# Fitting a minibinder to a clostridial OmpR/PhoB-type domain

This site posed a problem of mixed chemistry: a binder had to cover aliphatic side chains and a cluster of aromatic rings while satisfying the polar and charged groups among them. The target was an OmpR/PhoB-type domain-containing protein from Clostridia, possibly just one domain of it, and the binder was a 94-residue miniprotein.

Target sequence: MIEEVKLVIGMAVLQYGNLRIDPNQRRVYVNEQVVELTTMEFNILYYLALHPGWTFTREQLYRYAMPDDFASGLESVTSRIYKIRKKLNINAIQTVHGYGYRFEK

Starting binder: MSKKELEEILKDIEKIQELMKKREGNKEAIKLQLKVIEKIEKVFKDIPEVQNFLRNHRIPLKLALEEGISIFSEGYPKIVEVFRKLIELKLKKQ

This is the structural model for those sequences.
């Protein structure tokens, strides 16, 4: 049962070229090397990656990054996107000037 | 959970897949997914890997419901197929 379950939930892993996002382990890999993201950075990346090509405002991404019952601090979405981009070192997240951000697969 | 209850969950999943294929009924599809997530949490309550999977999917669904965001993107069909396969595994063991 447990091994079969692990195979089934593994189908939810997102793969976009050399970027692999594992929501079950909350891990991100670039060229199969682990990239350490904070909880909020992972949440933003994962939400964007669920909707490739869709543009989200900073306010929408802020709400996703903030758990309902936990304050994550005062860091802006812009700052978090900068850190994600720097840590991934790939062009997965695009800025849509005047609107927000989108994931390019 | 009984075989009948598992089959009812599977019918809800099939309805979700139908709505997503037609790209119709966004709010209904989100609410059905949240309902199914609650039931799968109970079916697999002793398997933390399933609980983590469901938690991570619940968060974007709640946001989509609150903000009126469509879930008819490329990222969701695989997740719903995972729901289906988990229930099918449980039925196979009945």
């Amino acid at each position: 049962m447990i091994e079969e379950v692990k195979l089934v939930i593994g189908m939810a892993v997102l793969q976009y070229g050399n970027l692999r996002i594992d929501p079950n382990q909350r891990r991100v890999y670039v060229n199969e090397q682990v990239v350490e993201l904070t909880t909020m950075e992972f949440n933003i990346l994962y939400y964007l990656a669920l909707h490739p090509g869709w543009t989200f405002t900073r306010e929408q991404l802020y709400r996703y990054a903030m758990p309902d019952d936990f304050a994550s601090g005062l860091e802006s979405v812009t700052s978090r996107i900068y850190k994600i981009r720097k840590k991934l070192n790939i062009n997965a997240i695009q800025t849509v000037h005047g609107y927000g951000y989108r994931f390019e697969k | 959970m009984s075989k009948k209850e598992l089959e009812e969950i599977l019918k809800d999943i099939e309805k979700i897949q139908e709505l997503m294929k037609k790209r119709e009924g966004n709010k209904e599809a989100i609410k059905l997914q949240l309902k199914v997530i609650e039931k799968i949490e109970k079916v697999f309550k002793d398997i933390p890997e399933v609980q983590n999977f469901l938690r991570n999917h619940r968060i974007p669904l709640k946001l989509a419901l609150e903000e009126g965001i469509s879930i008819f993107s490329e990222g969701y069909p695989k997740i719903v197929e995972v729901f289906r396969k988990l229930i099918e595994l449980k039925l196979k063991k009945q």

Nothing was measured at the bench; all structures and effects on binding were computed.

## Step 1

Phe53Tyr, Ser70Asn and Leu89Met came first. On the target, Phe53 had touched Ile9 and Ala12, Ser70 had met Trp54, and Leu89 had covered Glu4, Val5 and Val8. The complex was predicted to be looser than with the starting binder, which remained the working design.

Tyr53 and Asn70 kept their partners, but Met89 traded target Val8 for Met1, and binder Phe44 and Leu86 left Val5. Poorer coverage of that helix may have been the cost.

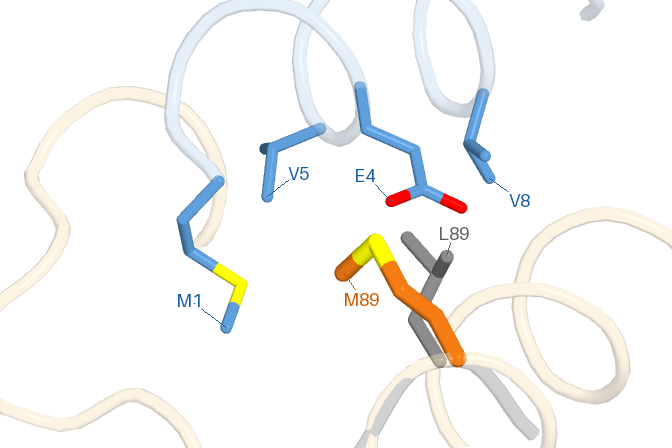
Leu89Met beside target Met1, Glu4, Val5 and Val8, with the old side chain gray, the new one orange and target residues blue. Throughout, dashed lines are the polar contacts of just the one model drawn; the text follows the consensus of the predictions, so the two can differ.

## Step 2

Ile69Tyr and Lys78Phe replaced a loop residue resting against target Phe56 and a helix 4 residue grazing Met11. In the model, the change seemed to hurt.

Tyr69 left Phe56 to hydrogen-bond with target Gln60, while Phe78 lay against Met11 and Ala12. Binder Gly75 lost its backbone bond to target Leu50, suggesting a less well seated loop.

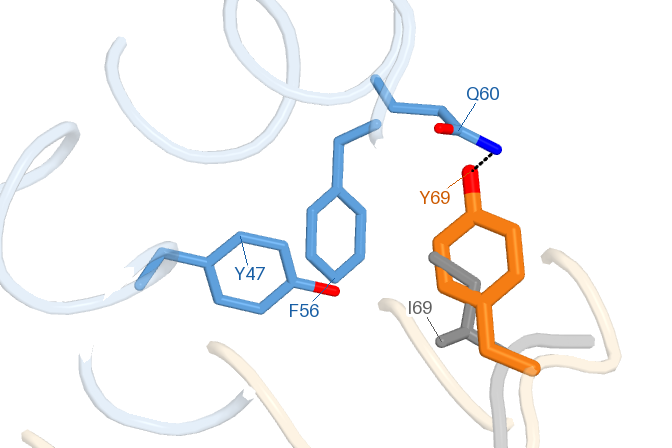
Ile69Tyr with target Tyr47, Phe56 and Gln60.

## Step 3

Asn56Leu was paired with Lys78Phe. Asn56 had hydrogen-bonded to target Arg26 and the Pro23 backbone. Introduced into the binder, the pair compromised predicted affinity.

Leu56 touched target Pro23 and Tyr46, and Phe78 only brushed Met11. A leucine side chain cannot make the amide's hydrogen bonds, which plausibly contributed.

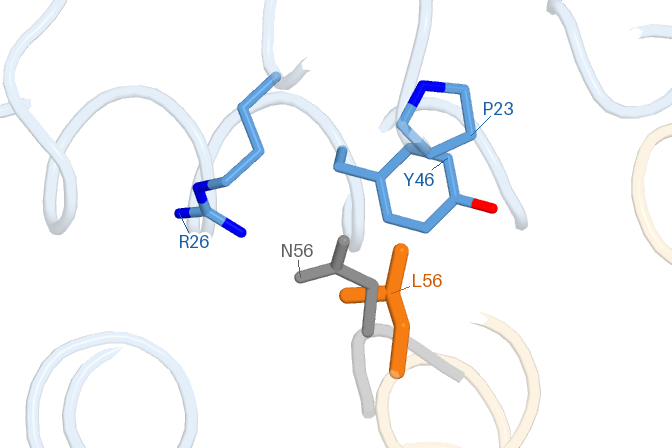
Asn56Leu with target Pro23, Arg26 and Tyr46.

## Step 4

Glu67Asp shortened the salt-bridge partner of target Arg63, and Glu81Gly removed a side chain lying against Met11. The computed call was that binding stayed about flat, and the working design was unchanged.

Asp67 kept the bridge, while Gly81 made no lasting contact. Apparently the shorter acid sufficed and Glu81 contributed little.

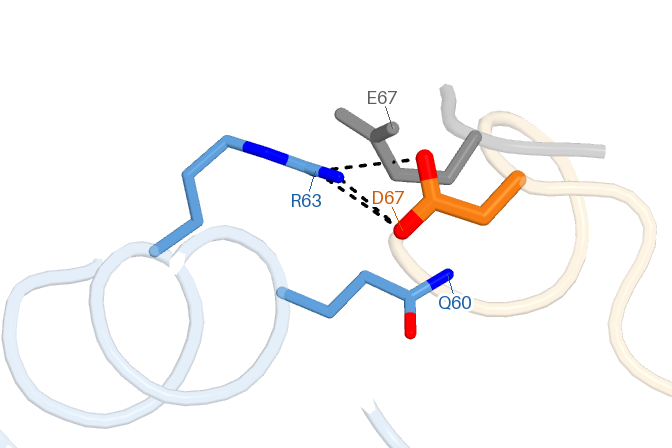
Glu67Asp with target Gln60 and Arg63.

## Step 5

Next came Phe44Tyr, Gly75Ser and Leu86Arg. Phe44 had touched target Val5, Gly75 had bonded to the Leu50 backbone, and Leu86 had covered Val5, Val8 and Ile9. The complex was expected to be far looser than with the working design.

The binder could not be placed reliably, leaving no contacts to read. A charge driven into the aliphatic patch was one plausible cause.

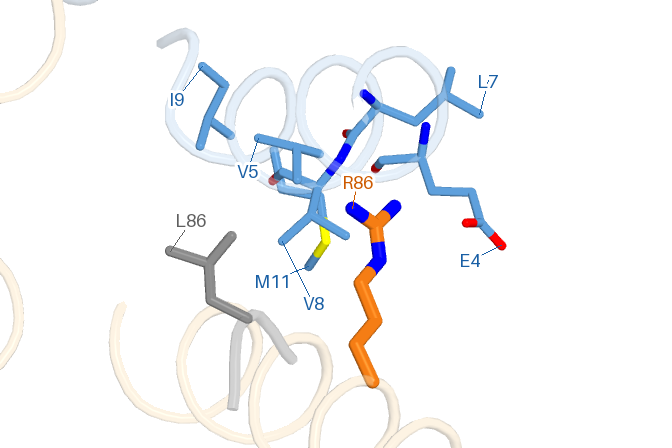
Leu86Arg, overlaid on the earlier pose, with target Val5, Val8 and Ile9.

## Step 6

Asn56His, Glu67Ile and Val82Glu altered the partners of target Pro23 and Arg26, of Arg63, and of Val8, Ile9 and Met11, respectively. The change seemed to hurt modelled binding severely.

Again no trustworthy pose emerged. Ile67 could not form a salt bridge, and Glu82 would have brought a carboxylate to a nonpolar surface, but the effects could not be separated.

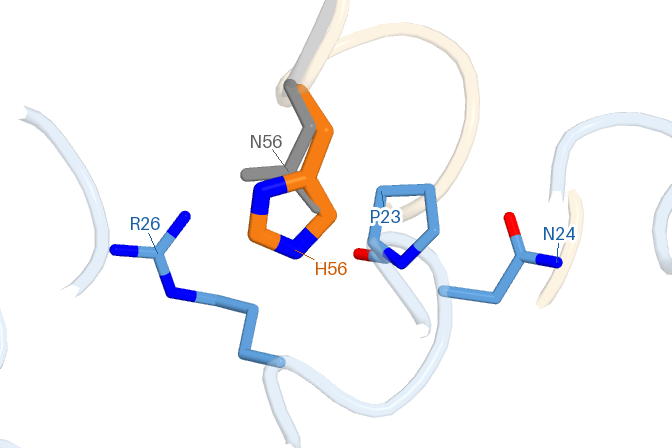
Asn56His, overlaid on the earlier pose, with target Pro23, Asn24 and Arg26.

## Step 7

This step combined Phe44Ala, Ile79Val and Glu81Arg. Phe44 had met target Val5, Ile79 had skimmed Tyr46 and Leu50, and Glu81 had touched Met11. Together the replacements gave a lower predicted affinity.

Ala44 and Val79 had no persistent partners, and Arg81 only grazed Met11. Binder Ile47 also left target Val5, and Asn56 released Arg26. These losses probably outweighed the contacts gained elsewhere.

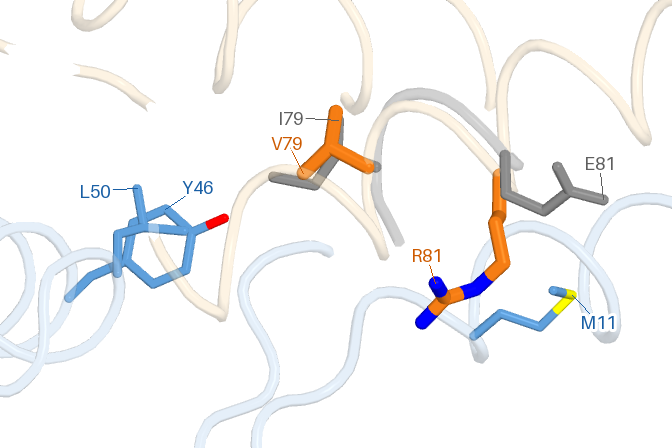
Glu81Arg and Ile79Val with target Met11, Tyr46 and Leu50.

## Step 8

His57Phe, Glu67Asp and Ile69Val followed. His57 had lacked a regular partner, Glu67 had bridged to target Arg63, and Ile69 had touched Phe56. The prediction was that binding went up, and this became the working design.

Phe57 met target Tyr46, Asp67 kept the bridge, and Val69 nestled among His51, Trp54 and Phe56. The backbone of binder Ser70 also bonded to His51. Since Asp67 had appeared in a neutral pair in step 4, the new ring or the closer-fitting loop was the likelier source of the gain.

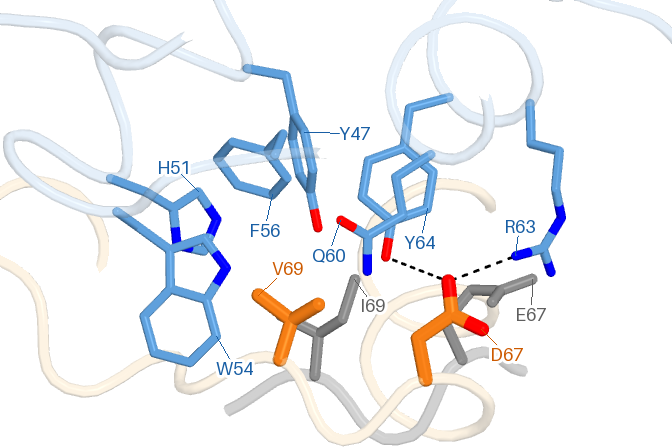
Ile69Val and Glu67Asp with target His51, Trp54, Phe56 and Arg63.

## Step 9

Phe57Leu and Glu81Leu replaced the ring against target Tyr46 and an acid now only brushing Met11. The modelled complex was likely about as tight as with the working design, which was retained.

Leu57 scarcely reached Tyr46, whereas Leu81 settled against Met11. Either the effects cancelled or neither contact mattered much.

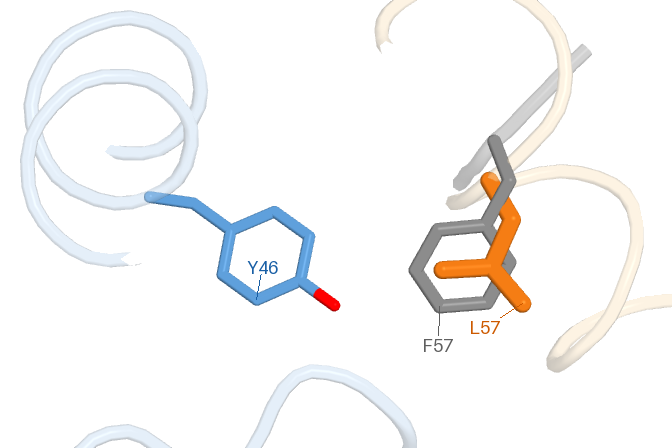
Phe57Leu with target Tyr46.

## Step 10

Phe53Asn and Ile79Val changed the ring over target Ile9 and Ala12 and the side chain skimming Tyr46 and Leu50. The pair seemed to hurt predicted binding.

Asn53 kept Ile9 and bonded to target Asn24, Val79 lost touch, and binder Phe57 moved from Tyr46 to Ala12. The hydrogen bond perhaps failed to repay the loss of nonpolar surface.

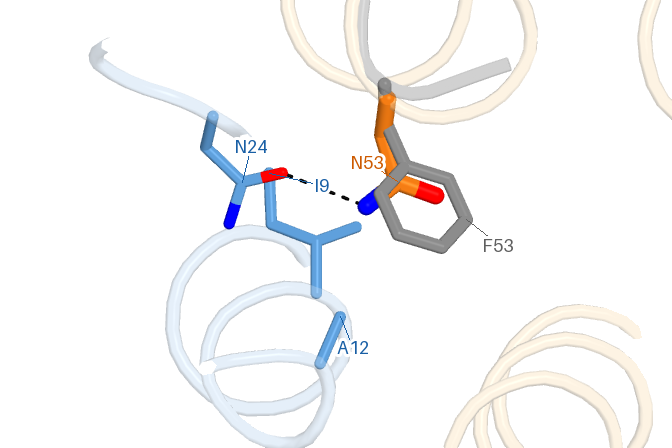
Phe53Asn with target Ile9, Ala12 and Asn24.

## Step 11

Ile59Lys, Leu65Tyr and Ser70Pro came together. Ile59 had by now rested on target Pro67, Leu65 had no stable partner, and Ser70 had engaged His51 and Trp54. Introduced into the binder, they improved computed affinity, and all were carried forward.

Lys59 lay along target Tyr64 and hydrogen-bonded to the backbones of Arg63, Tyr64 and Met66. An ammonium group suits the free carbonyls at a helix end, which may explain the gain. Pro70 kept serine's contacts and possibly stiffened the loop, while Tyr65 found no steady partner.

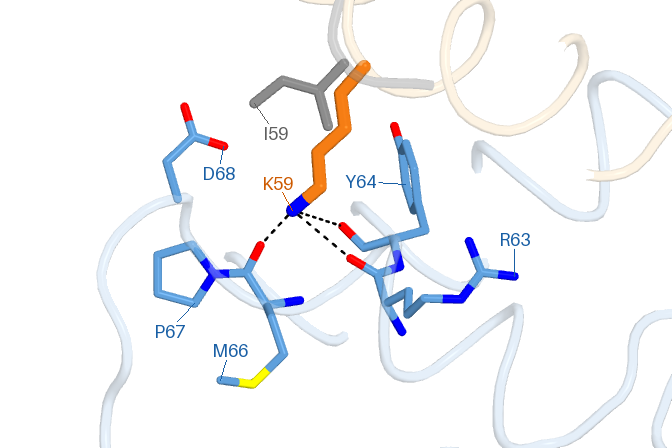
Ile59Lys with target Arg63, Tyr64, Met66 and Pro67.

## Step 12

The replacements were Asp67Asn, Pro70Trp and Val82Met. Asp67 had held target Gln60 and Arg63, Pro70 had met His51 and Trp54, and Val82 had covered Val8, Ile9, Met11 and Ala12. The model's call was that binding went down.

Asn67 lost the salt bridge, Trp70 the His51 bond and Met82 the Ala12 contact, while binder Asn56 lost its hydrogen bonds. Both the missing charge and the added bulk could have contributed.

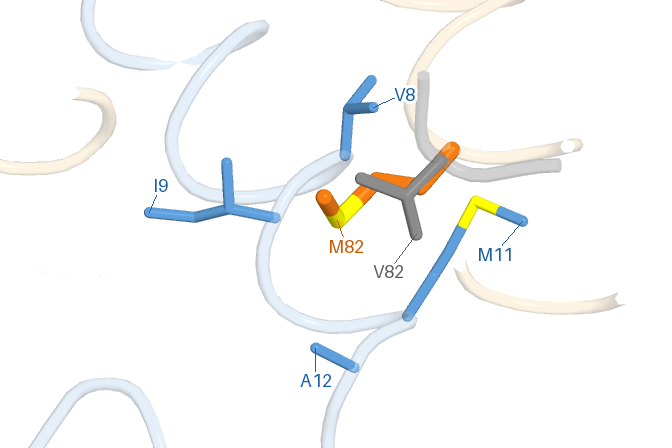
Val82Met with target Val8, Ile9, Met11 and Ala12.

## Step 13

Ala64Leu, Val69Asn and Pro70Val followed. Ala64 had grazed target Tyr47, while Val69 and Pro70 had together covered His51, Trp54 and Phe56. The predicted complex was looser than with the working design.

Leu64 merely brushed His51, Asn69 retained only Trp54, and Val70 had no lasting contact. The loop had apparently lost its fit to the aromatic cluster.

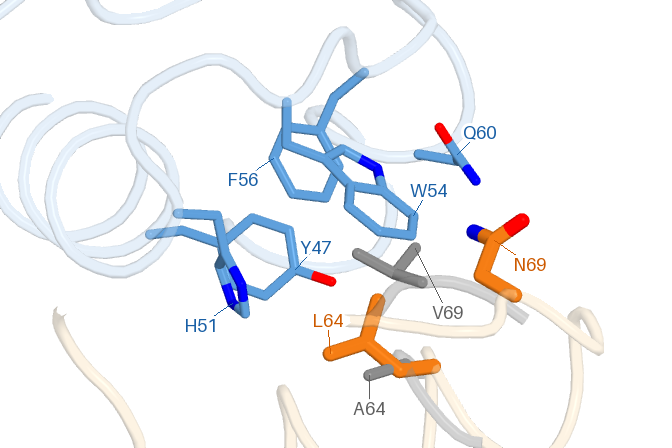
Val69Asn and Ala64Leu with target Tyr47, His51, Trp54 and Phe56.

## Step 14

Phe53Thr, Pro60Leu and Asp67Tyr all lay in binder helix 3. The old residues had contacted target Ile9 and Ala12, Tyr47 and Tyr64, and Gln60 and Arg63, respectively. The change seemed to hurt computed binding greatly.

Thr53 exchanged its nonpolar contacts for a bond to target Asn24, Leu60 additionally reached Tyr46 and Leu50, and Tyr67 replaced the salt bridge with a hydrogen bond. Binder Asn56 lost its bonds, hinting that the larger side chains had unseated the helix.

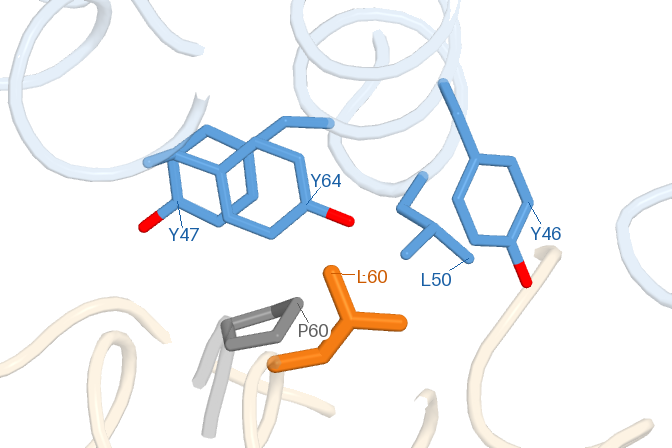
Pro60Leu with target Tyr46, Tyr47, Leu50 and Tyr64.

## Step 15

Phe53Ala and Leu63Ala shortened the side chains against target Ile9 and Ala12 and against Arg63 and Tyr64. The pair gave an improved predicted affinity and entered the working design.

Ala53 kept Ile9, and Ala63 met target Tyr47 and Tyr64, its backbone bonding to Tyr47. Binder Asn52 bonded to the target Asn24 backbone, Pro60 reached Leu50, and Phe57 moved from Tyr46 to Ala12, although bonds to target Arg26 and the Arg63 backbone disappeared. Small nonpolar side chains may have let helix 3 settle closer, though neither was tested alone.

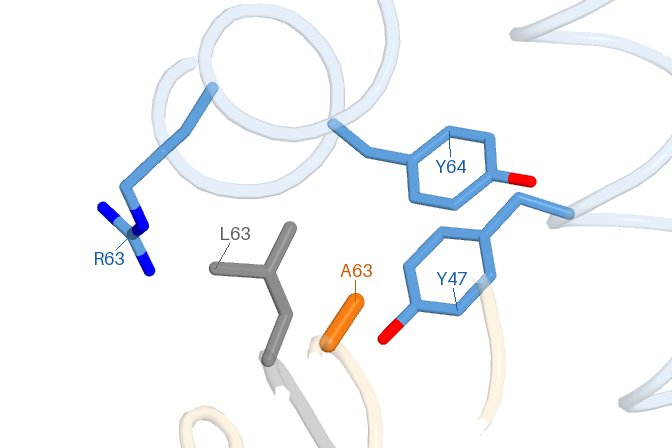
Leu63Ala with target Tyr47, Arg63 and Tyr64.

## Step 16

Phe57Tyr, Pro70Leu and Lys85Glu changed the partners of target Ala12, of His51 and Trp54, and of Val8 and Met11. The computed call was that binding fell sharply.

The pose shifted: Tyr57 moved to target Leu50 and His51, Leu70 lost the His51 bond, and binder Ala53 left Ile9. Glu85 kept lysine's contacts. The added hydroxyl, a more flexible loop or the reversed charge could each have prompted the shift.

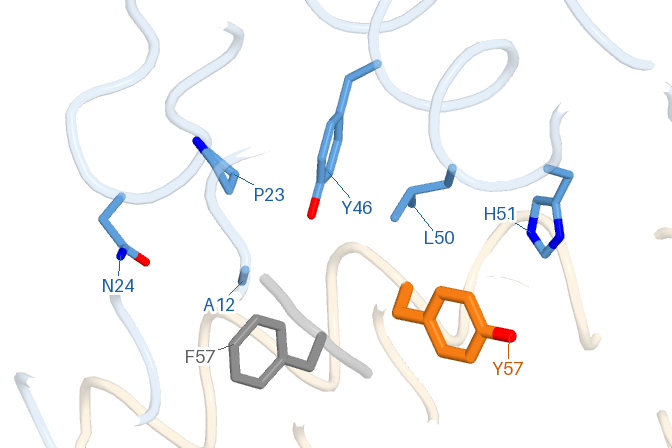
Phe57Tyr with target Ala12, Tyr46, Leu50 and His51.

## What this target wanted

The best design came from step 15 and was predicted to bind far better than the start, with a confidently modelled interface. It carried Phe53Ala, His57Phe, Ile59Lys, Leu63Ala, Leu65Tyr, Glu67Asp, Ile69Val and Ser70Pro.

Final binder: MSKKELEEILKDIEKIQELMKKREGNKEAIKLQLKVIEKIEKVFKDIPEVQNALRNFRKPLKAAYEDGVPIFSEGYPKIVEVFRKLIELKLKKQ

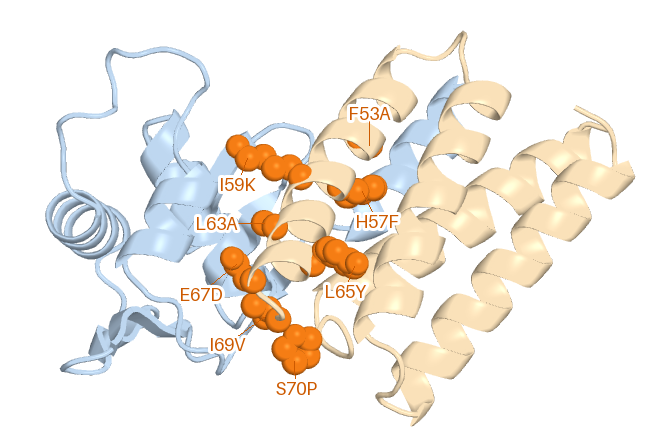
The final complex, with the target pale blue, the binder pale orange and side chains that differ from the start as orange spheres.

The predictions favored nonpolar binder residues Val82, Leu86 and Leu89 over the target helix running through Val5, Val8 and Ala12. Along binder helix 3, they favored alanines at 53 and 63, phenylalanine or perhaps leucine at 57, and a compact Pro60 against the target's tyrosines. The preferred polar anchors were Asn56 and Lys59 facing target backbone, and an acid at 67 facing target Arg63. In the binder's loop, Val69 and Pro70 suited the target's His51, Trp54 and Phe56.

Because replacements always came in groups, these preferences remained inferences. The predictions disfavored combinations that put charge at binder position 82 or 86, removed the acid at 67, replaced Asn56, introduced polar groups at 53 or 69, or added bulk at 60 or 70.